Designing a nanobody against an HTH hxlR-type domain-containing protein

The target is an HTH hxlR-type domain-containing protein.

Target sequence: MVNFTVKGNNYNCYIAFTLELISGKWKTLILWYLIDGKKRFGELQKLMPLCSQRMLTRQLRELERDGIIVRKIYKQIPPKVEYSLSQQGETLTPMLKFACDWGTKRADRMNGKIDNKKPTTPQIFLES

Starting nanobody, numbered sequentially along the chain: QVQLQESGGGLVQPGGSLRLSCAASGFTLSDYAMSWVRQAPGEGREWVSTILSGTGLTYYADSVKGRFTIARDNVKNTLYLLMDSLKSDDTAVYYCARGYVFRPSMKYWGQGTQVTVSS

Predicted starting complex, target first:
């Protein structure tokens, strides 16, 4: 059993620490949509219409605080605010892609549906 | 407006090399994930490679890993695909795309460049 402490919180395995940073419906979806590149708040809101503005704001603030995303303010009129994955956040891409790929295959099996993405949906692996 | 223009395709013998280019306008390449996708005659589209925004982490399909290299030049705002050890199976139209290729909502594609590997 592994024990370690981060910011006064104790963890008994590394996956539990990871899940605390990124788990939950909204945080994972935010990260998924940011893989494509920077987005404004309104763009994220359109992608997640069931996430309230207050909830989206809180989720983004938590991800920024934990260093997973970056909030950038451009000095212009009107001011432009954009969100993107941080360097650390980008390293989560293989996990997010695997989750999407796994979910796609599972949904297809449960519905019996075969679409043009089979068998051509490839696995994506991190190379660094 | 966002535009992507591929070039550098052509006819090459098996074992040969090509470099594809994708000139981007209307946006900064490094702000977005950029991908190469290919389509052989009579087949669906196949993801080839992606380079992420910011860090430039790269990913490759198993079919091209070790033979192809994705790169970008942020000064020229141009994406590249360096293709080595080409095989007949690599014959396809190659597209440059902005974003993560496996999403149904990906909007921005170039017109494609033909690569033909023939003995």
């Amino acid at each position: 059993m592994v024990n370690f402490t981060v910011k006064g919180n104790n963890y008994n395995c590394y996956i539990a620490f990871t899940l605390e940073l990124i788990s939950g419906k909204w945080k994972t979806l935010i990260l998924w949509y940011l893989i494509d590149g920077k987005k404004r708040f309104g763009e994220l809101q359109k992608l997640m219409p069931l996430c309230s503005q207050r909830m989206l704001t809180r989720q983004l603030r938590e991800l920024e605080r934990d260093g997973i995303i970056v909030r950038k303010i451009y000095k212009q009129i009107p001011p432009k605010v954009e969100y993107s994955l941080s360097q650390q956040g980008e390293t989560l891409t293989p996990m997010l892609k695997f989750a999407c790929d796994w979910g796609t295959k599972r949904a297809d099996r449960m519905n019996g549906k075969i679409d043009n993405k089979k068998p051509t949906t490839p696995q994506i692996f991190l190379e660094s | 407006q966002v535009q992507l223009q591929e070039s550098g395709g052509g006819l090459v013998q098996p074992g040969g090399s090509l470099r594809l280019s994708c000139a981007a306008s209307g946006f900064t390449l490094s702000d977005y994930a950029m991908s190469w996708v290919r389509q052989a005659p009579g087949e669906g589209r196949e993801w080839v490679s992606t380079i992420l925004s910011g860090t430039g982490l790269t990913y490759y399909a198993d079919s091209v890993k070790g033979r192809f290299t994705i790169a970008r030049d942020n000064v020229k705002n141009t994406l590249y695909l360096l293709m080595d050890s080409l095989k007949s199976d690599d014959t396809a139209v190659y597209y440059c795309a902005r974003g993560y290729v496996f999403r149904p909502s990906m909007k921005y594609w170039g017109q494609g460049t033909q690569v033909t590997v023939s003995s």

All structures and outcomes here are computed rather than measured, with each effect judged at the interface of a predicted complex.

We begin with L57T in the binder's CDR2 loop. The starting design, our first parent, cannot be placed reliably on the target, so L57 has no contacts we can trust. Does L57T cost us anything in binding?

Prediction: No cost; the design fares about the same. Its placement is just as uncertain with threonine, which tells us little about this position. The parent keeps L57.

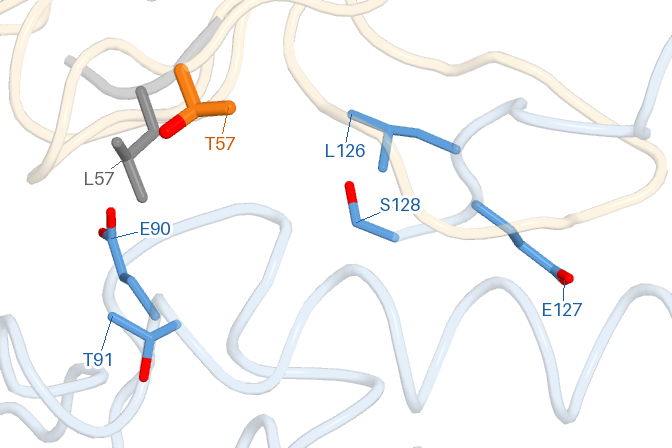
L57T near target E90, T91 and L126 to S128, with the old side chain in gray, the new one in orange and target residues in blue. Here and below, any dashes link polar atoms that lie close in one sampled model; some don't hold up in repeat predictions, and the text doesn't count them.

G54K, also in CDR2, puts a long, positively charged lysine in place of a glycine with no reliable contacts. What does G54K do to binding?

Prediction: It strengthens binding greatly. The nanobody now takes up a defined position. K54 hydrogen bonds to target S84 and the backbone of L85, rests against Q87 and E90, and forms a backbone hydrogen bond with E90. Lysine probably suits this site because its amine can reach polar partners while its carbon chain lies along the surface. This design becomes the parent.

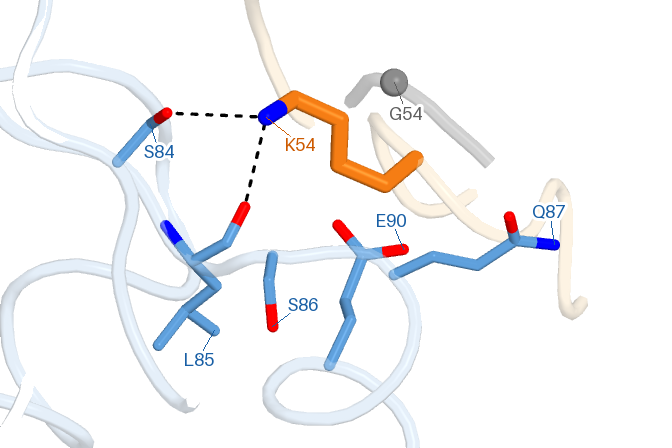
G54K with target S84, L85, S86, Q87 and E90.

In CDR1, binder D31 lies against target K38, sharing a salt bridge and a hydrogen bond between their backbones. True or false: D31R makes the nanobody a weaker binder.

Prediction: True, it becomes far weaker, and the complex no longer has a dependable arrangement. The likely cause is charge reversal, since arginine puts a positive group beside the lysine that aspartate attracted. D31 stays.

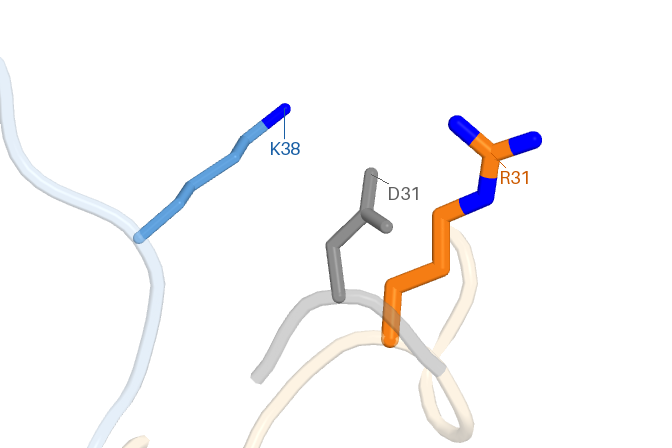
D31R with target K38.

In CDR3, binder R103 sits against E127, near the end of the target chain, and forms a salt bridge with it. Is this binder improved by R103Y?

Prediction: It appears so. The nanobody shifts on the target, and Y103 makes no consistent contact with it. The contacts do not explain the gain, though they suggest that the salt bridge is dispensable. R103Y joins G54K in the parent.

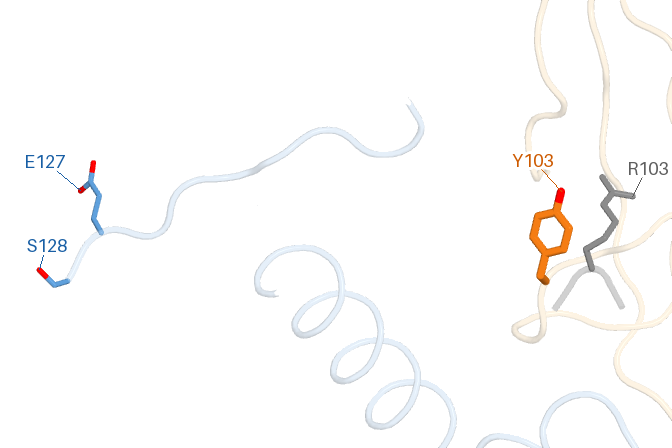
R103Y with target E127 and S128.

Back in CDR2, binder S53 makes a backbone hydrogen bond with target E90. Is binding worse or better with S53K?

Prediction: Much worse. No trustworthy binding position remains. A lysine near a glutamate might look attractive, but the long side chain may crowd a spot where serine lets the loop come close. The parent retains S53.

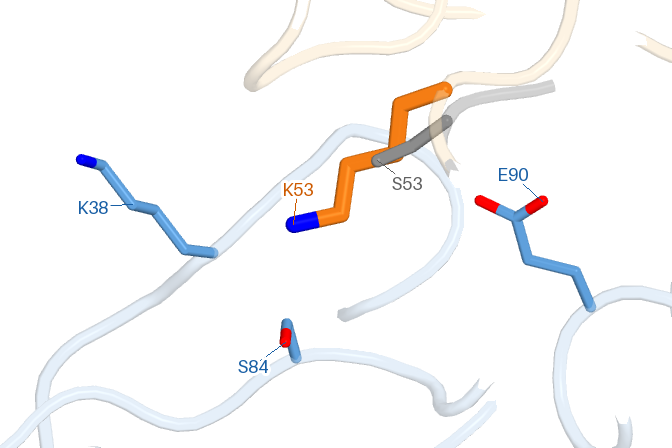
S53K with target K38, S84 and E90.

Binder Y100 in CDR3 leans on target T93 and K97 and has a backbone hydrogen bond to D36. Does Y100N cost us anything in binding?

Prediction: Yes, some binding is lost. The nanobody moves, and N100 touches target I35 instead. Binder F102 picks up target K97, but binder V101 loses its hold on target W32, I35 and D36. The tyrosine ring may brace this stretch of CDR3 in a way that the smaller asparagine cannot. We keep Y100.

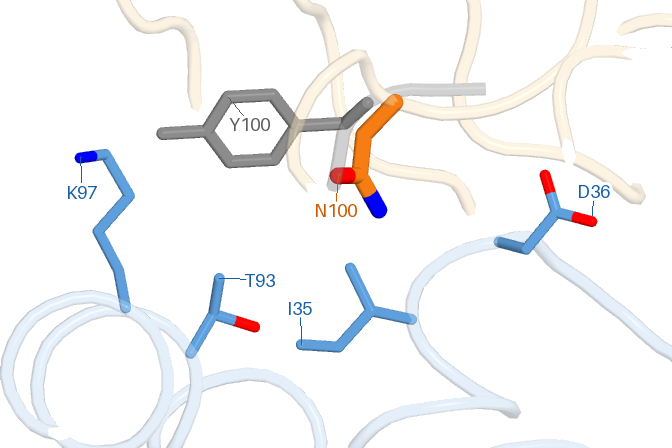
Y100N with target I35, D36, T93 and K97.

Binder Y32 in CDR1 covers G37 and K38 in a target loop. What does Y32K do to binding?

Prediction: It weakens binding sharply, leaving the nanobody's placement unresolved. A flat ring can lie close over the exposed backbone of a glycine. Lysine probably gives up that fit, and its charge may also repel target K38. The substitution is dropped.

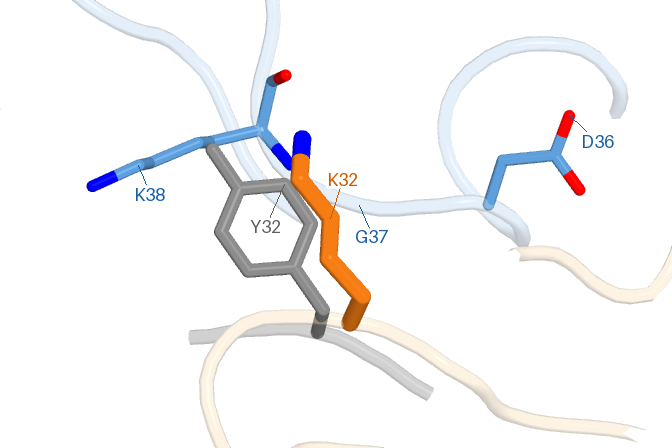
Y32K with target D36, G37 and K38.

Binder G99 in CDR3 only grazes target D36. True or false: G99K makes the nanobody a weaker binder.

Prediction: True, and by a wide margin. In a shifted complex, K99 hydrogen bonds to the backbone of target L126 and contacts E127. Meanwhile, binder Y32 leaves target G37, binder Y59 leaves target P94, and binder Y100 loses its backbone hydrogen bond to target D36. Glycine's small size or backbone flexibility may be what lets its neighbours settle into place. G99 remains.

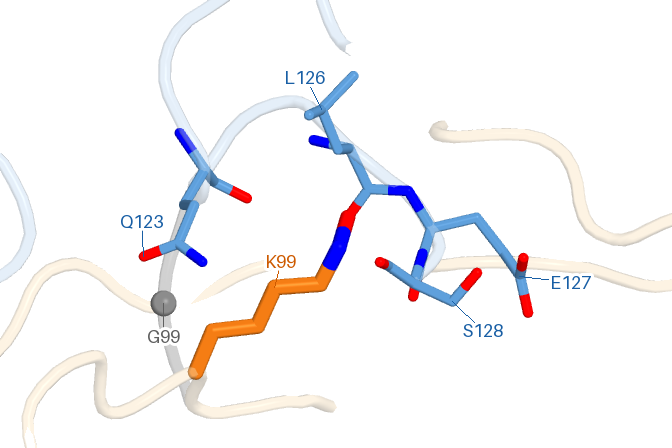
G99K with target Q123, L126, E127 and S128, the old binder overlaid on the new pose.

Binder V101 in CDR3 nestles against target W32 and I35 and makes a backbone hydrogen bond to D36. Is this binder improved by V101F?

Prediction: It appears not; binding worsens. The nanobody repositions, and F101 merely brushes target T121, P122 and I124. Binder Y100 gains contact with target I35, but binder Y59 and F102 part from target P94 and Y33, respectively. Phenylalanine is hydrophobic like valine, so its bulk is the likelier problem. The parent keeps V101.

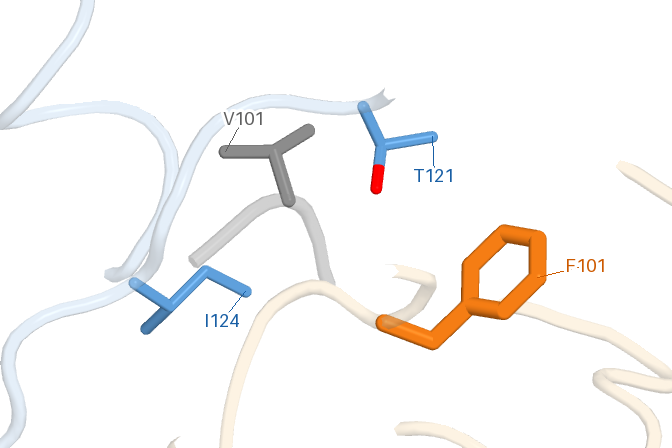
V101F with target T121 and I124, the old binder overlaid on the new pose.

Y100A removes the binder ring that rests on target T93 and K97, at a position that also makes a backbone hydrogen bond to D36. Is binding worse or better with Y100A?

Prediction: Worse. A100 preserves the bond to target D36 but loses the packing, and as the nanobody shifts, binder V101 slips off target I35. Together with Y100N, this suggests that the large side chain contributes something the backbone bond cannot replace. Y100 stays.

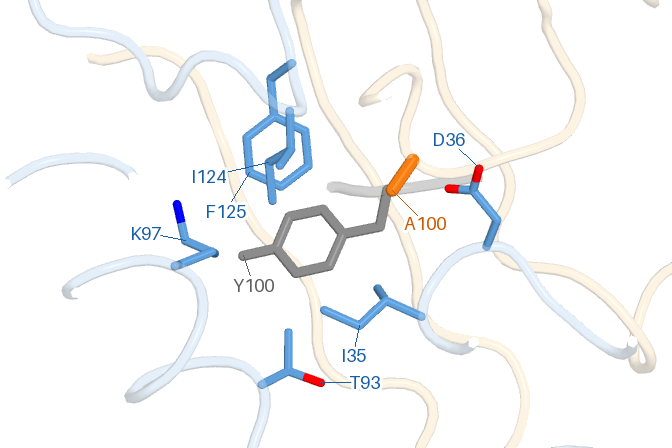
Y100A with target I35, D36, T93, K97, I124 and F125.

Y32D places a negative charge where the binder's tyrosine lies over target G37 and K38. Does Y32D cost us anything in binding?

Prediction: Yes, a great deal. The binder moves, D32 only skims target D36, G37 and K38, and binder D31 loses its backbone pairing with K38. Since both lysine and aspartate fare badly here, the ring's packing surface probably matters more than either charge. The parent is unchanged.

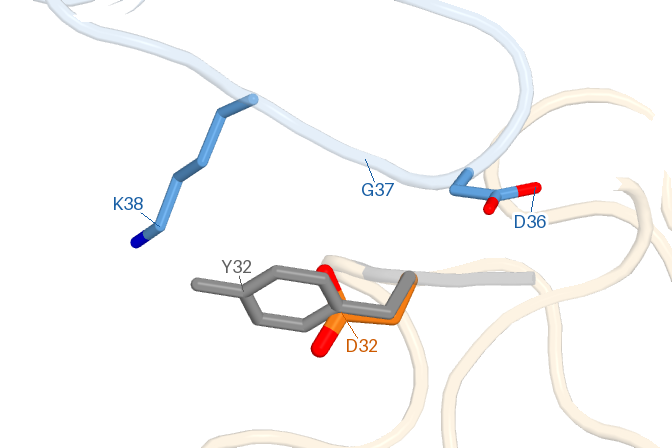
Y32D with target D36, G37 and K38.

V101Y puts an aromatic ring with a hydroxyl in place of the binder valine that touches target W32 and I35 and has a backbone bond to D36. What does V101Y do to binding?

Prediction: It weakens binding. In the rearranged complex, Y101 lies against target K97 and hydrogen bonds to it. As with V101F, binder Y100 picks up target I35 while binder F102 loses target Y33. Both rings seem too large for the space valine occupies, so we keep V101.

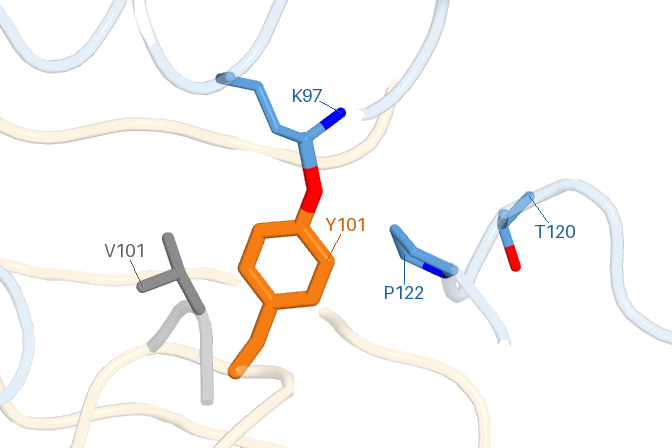
V101Y with target K97, T120 and P122, the old binder overlaid on the new pose.

G99L adds a hydrophobic side chain where the binder's glycine makes only faint contact with target D36. True or false: G99L makes the nanobody a weaker binder.

Prediction: True, it becomes much weaker. Contacts move toward the end of the target chain, where L99 meets Q123 and I124, binder T50 meets I124, and binder Y59 trades P94 for F125. Binder Y100 loses both target D36 and K97. Leucine is uncharged, so charge alone is unlikely to explain the trouble at this position. G99 is retained.

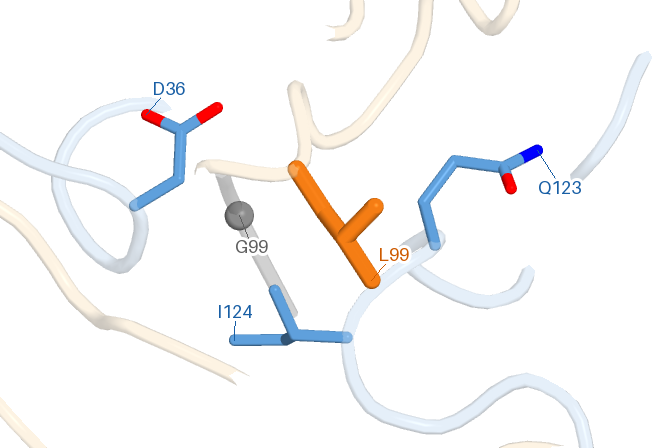
G99L with target D36, Q123 and I124.

G99Y replaces the same binder glycine, at the edge of target D36, with an aromatic residue. Is this binder improved by G99Y?

Prediction: It appears not; binding worsens greatly. Y99 reaches target I35, but the nanobody is displaced, and binder Y100 again loses target D36 and K97. Lysine, leucine and tyrosine all break the same backbone hydrogen bond next door, which points to a need for glycine's compactness or flexibility. The parent keeps its glycine.

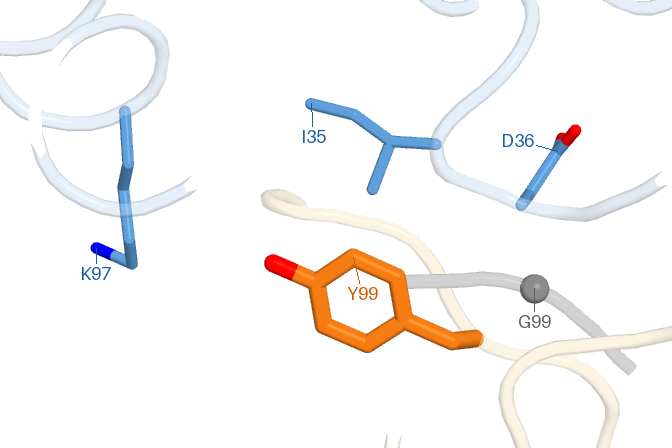
G99Y with target I35, D36 and K97.

In the current parent, binder K54 hydrogen bonds to target S84 and the L85 backbone, and holds E90 through packing and a backbone hydrogen bond. Is binding worse or better with K54H?

Prediction: Worse. H54 maintains the contacts with target L85 and E90 but misses S84. As the nanobody shifts, binder D31 loses its backbone bond with target K38, and binder T55 and Y59 come away from target Q87 and P94, respectively. Histidine is shorter, stiffer and usually neutral, so it probably does only part of lysine's job. K54 stays.

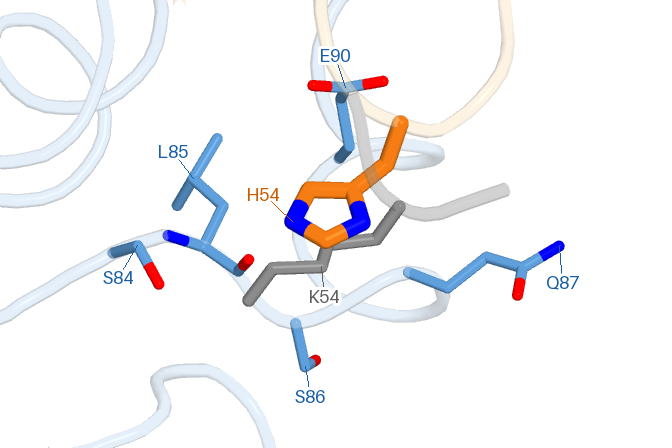
K54H with target S84, L85, S86, Q87 and E90.

Binder F102 in CDR3 presses against target Y33 and L47 and makes a backbone hydrogen bond to D36. Does F102M cost us anything in binding?

Prediction: No, it gains binding. The nanobody adjusts its position, and M102 keeps the contacts with target Y33 and D36 while giving up L47. Flexible methionine may fit more easily than a rigid ring, although the contacts alone do not account for the improvement. F102M is carried forward.

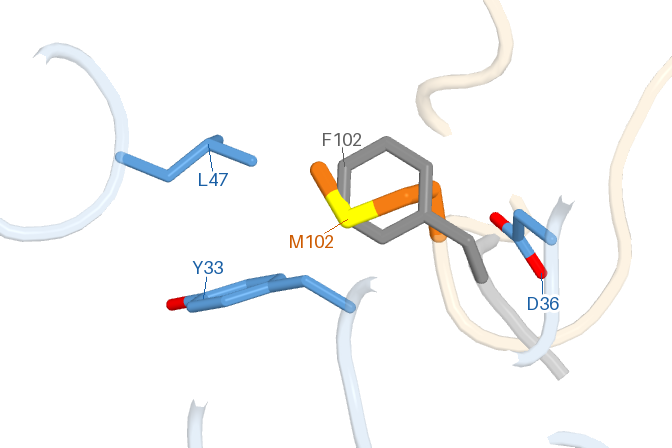
F102M with target Y33, D36 and L47.

The best design overall combines G54K, R103Y and F102M. It is predicted to bind far better than the starting nanobody, with moderate confidence in the modelled interface.

Final sequence: QVQLQESGGGLVQPGGSLRLSCAASGFTLSDYAMSWVRQAPGEGREWVSTILSKTGLTYYADSVKGRFTIARDNVKNTLYLLMDSLKSDDTAVYYCARGYVMYPSMKYWGQGTQVTVSS

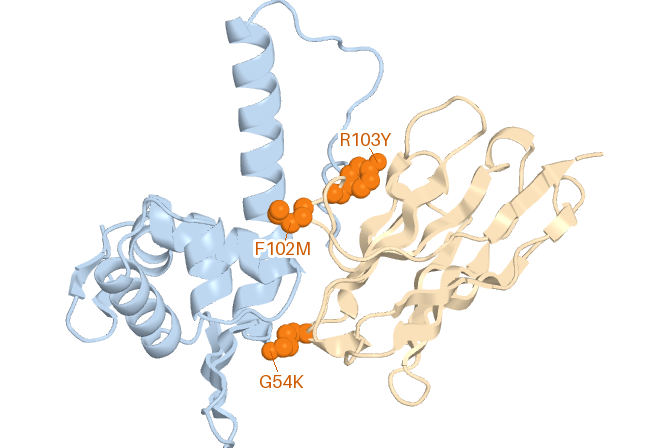
The final complex, with the target in pale blue, the binder in pale orange and the side chains changed by G54K, F102M and R103Y as orange spheres.

So what does this target want from a binder? The predictions favor a close fit around target D36, G37 and K38, built largely on backbone hydrogen bonds. Binder A33, Y100, V101 and M102 all make such bonds with D36. Beside them, CDR1 does best with a negative charge at position 31 to pair with target K38, and an aromatic ring at 32 to cover the loop.

In CDR2, the predictions favor a long lysine at 54 that reaches target S84 and L85, and a small serine at 53. Binder residues L52 through T55 all engage target E90. In CDR3, they favor glycine at 99, a large ring at 100 against target K97 and P122, a compact hydrophobic residue at 101 against target W32 and I35, and flexible methionine at 102 against target Y33. Position 103 does better with tyrosine than arginine despite having no stable partner, and the binder's framework adds W47 against target P122.

The changes predicted to hurt most are a positive charge at binder position 31, either charge in place of the ring at 32, lysine at 53, and a bulky side chain at 99. Shrinking Y100, enlarging V101 to an aromatic residue, or replacing K54 with histidine is also expected to weaken binding. New contacts near the end of the target chain appear to be a poor trade for the backbone bonds around D36.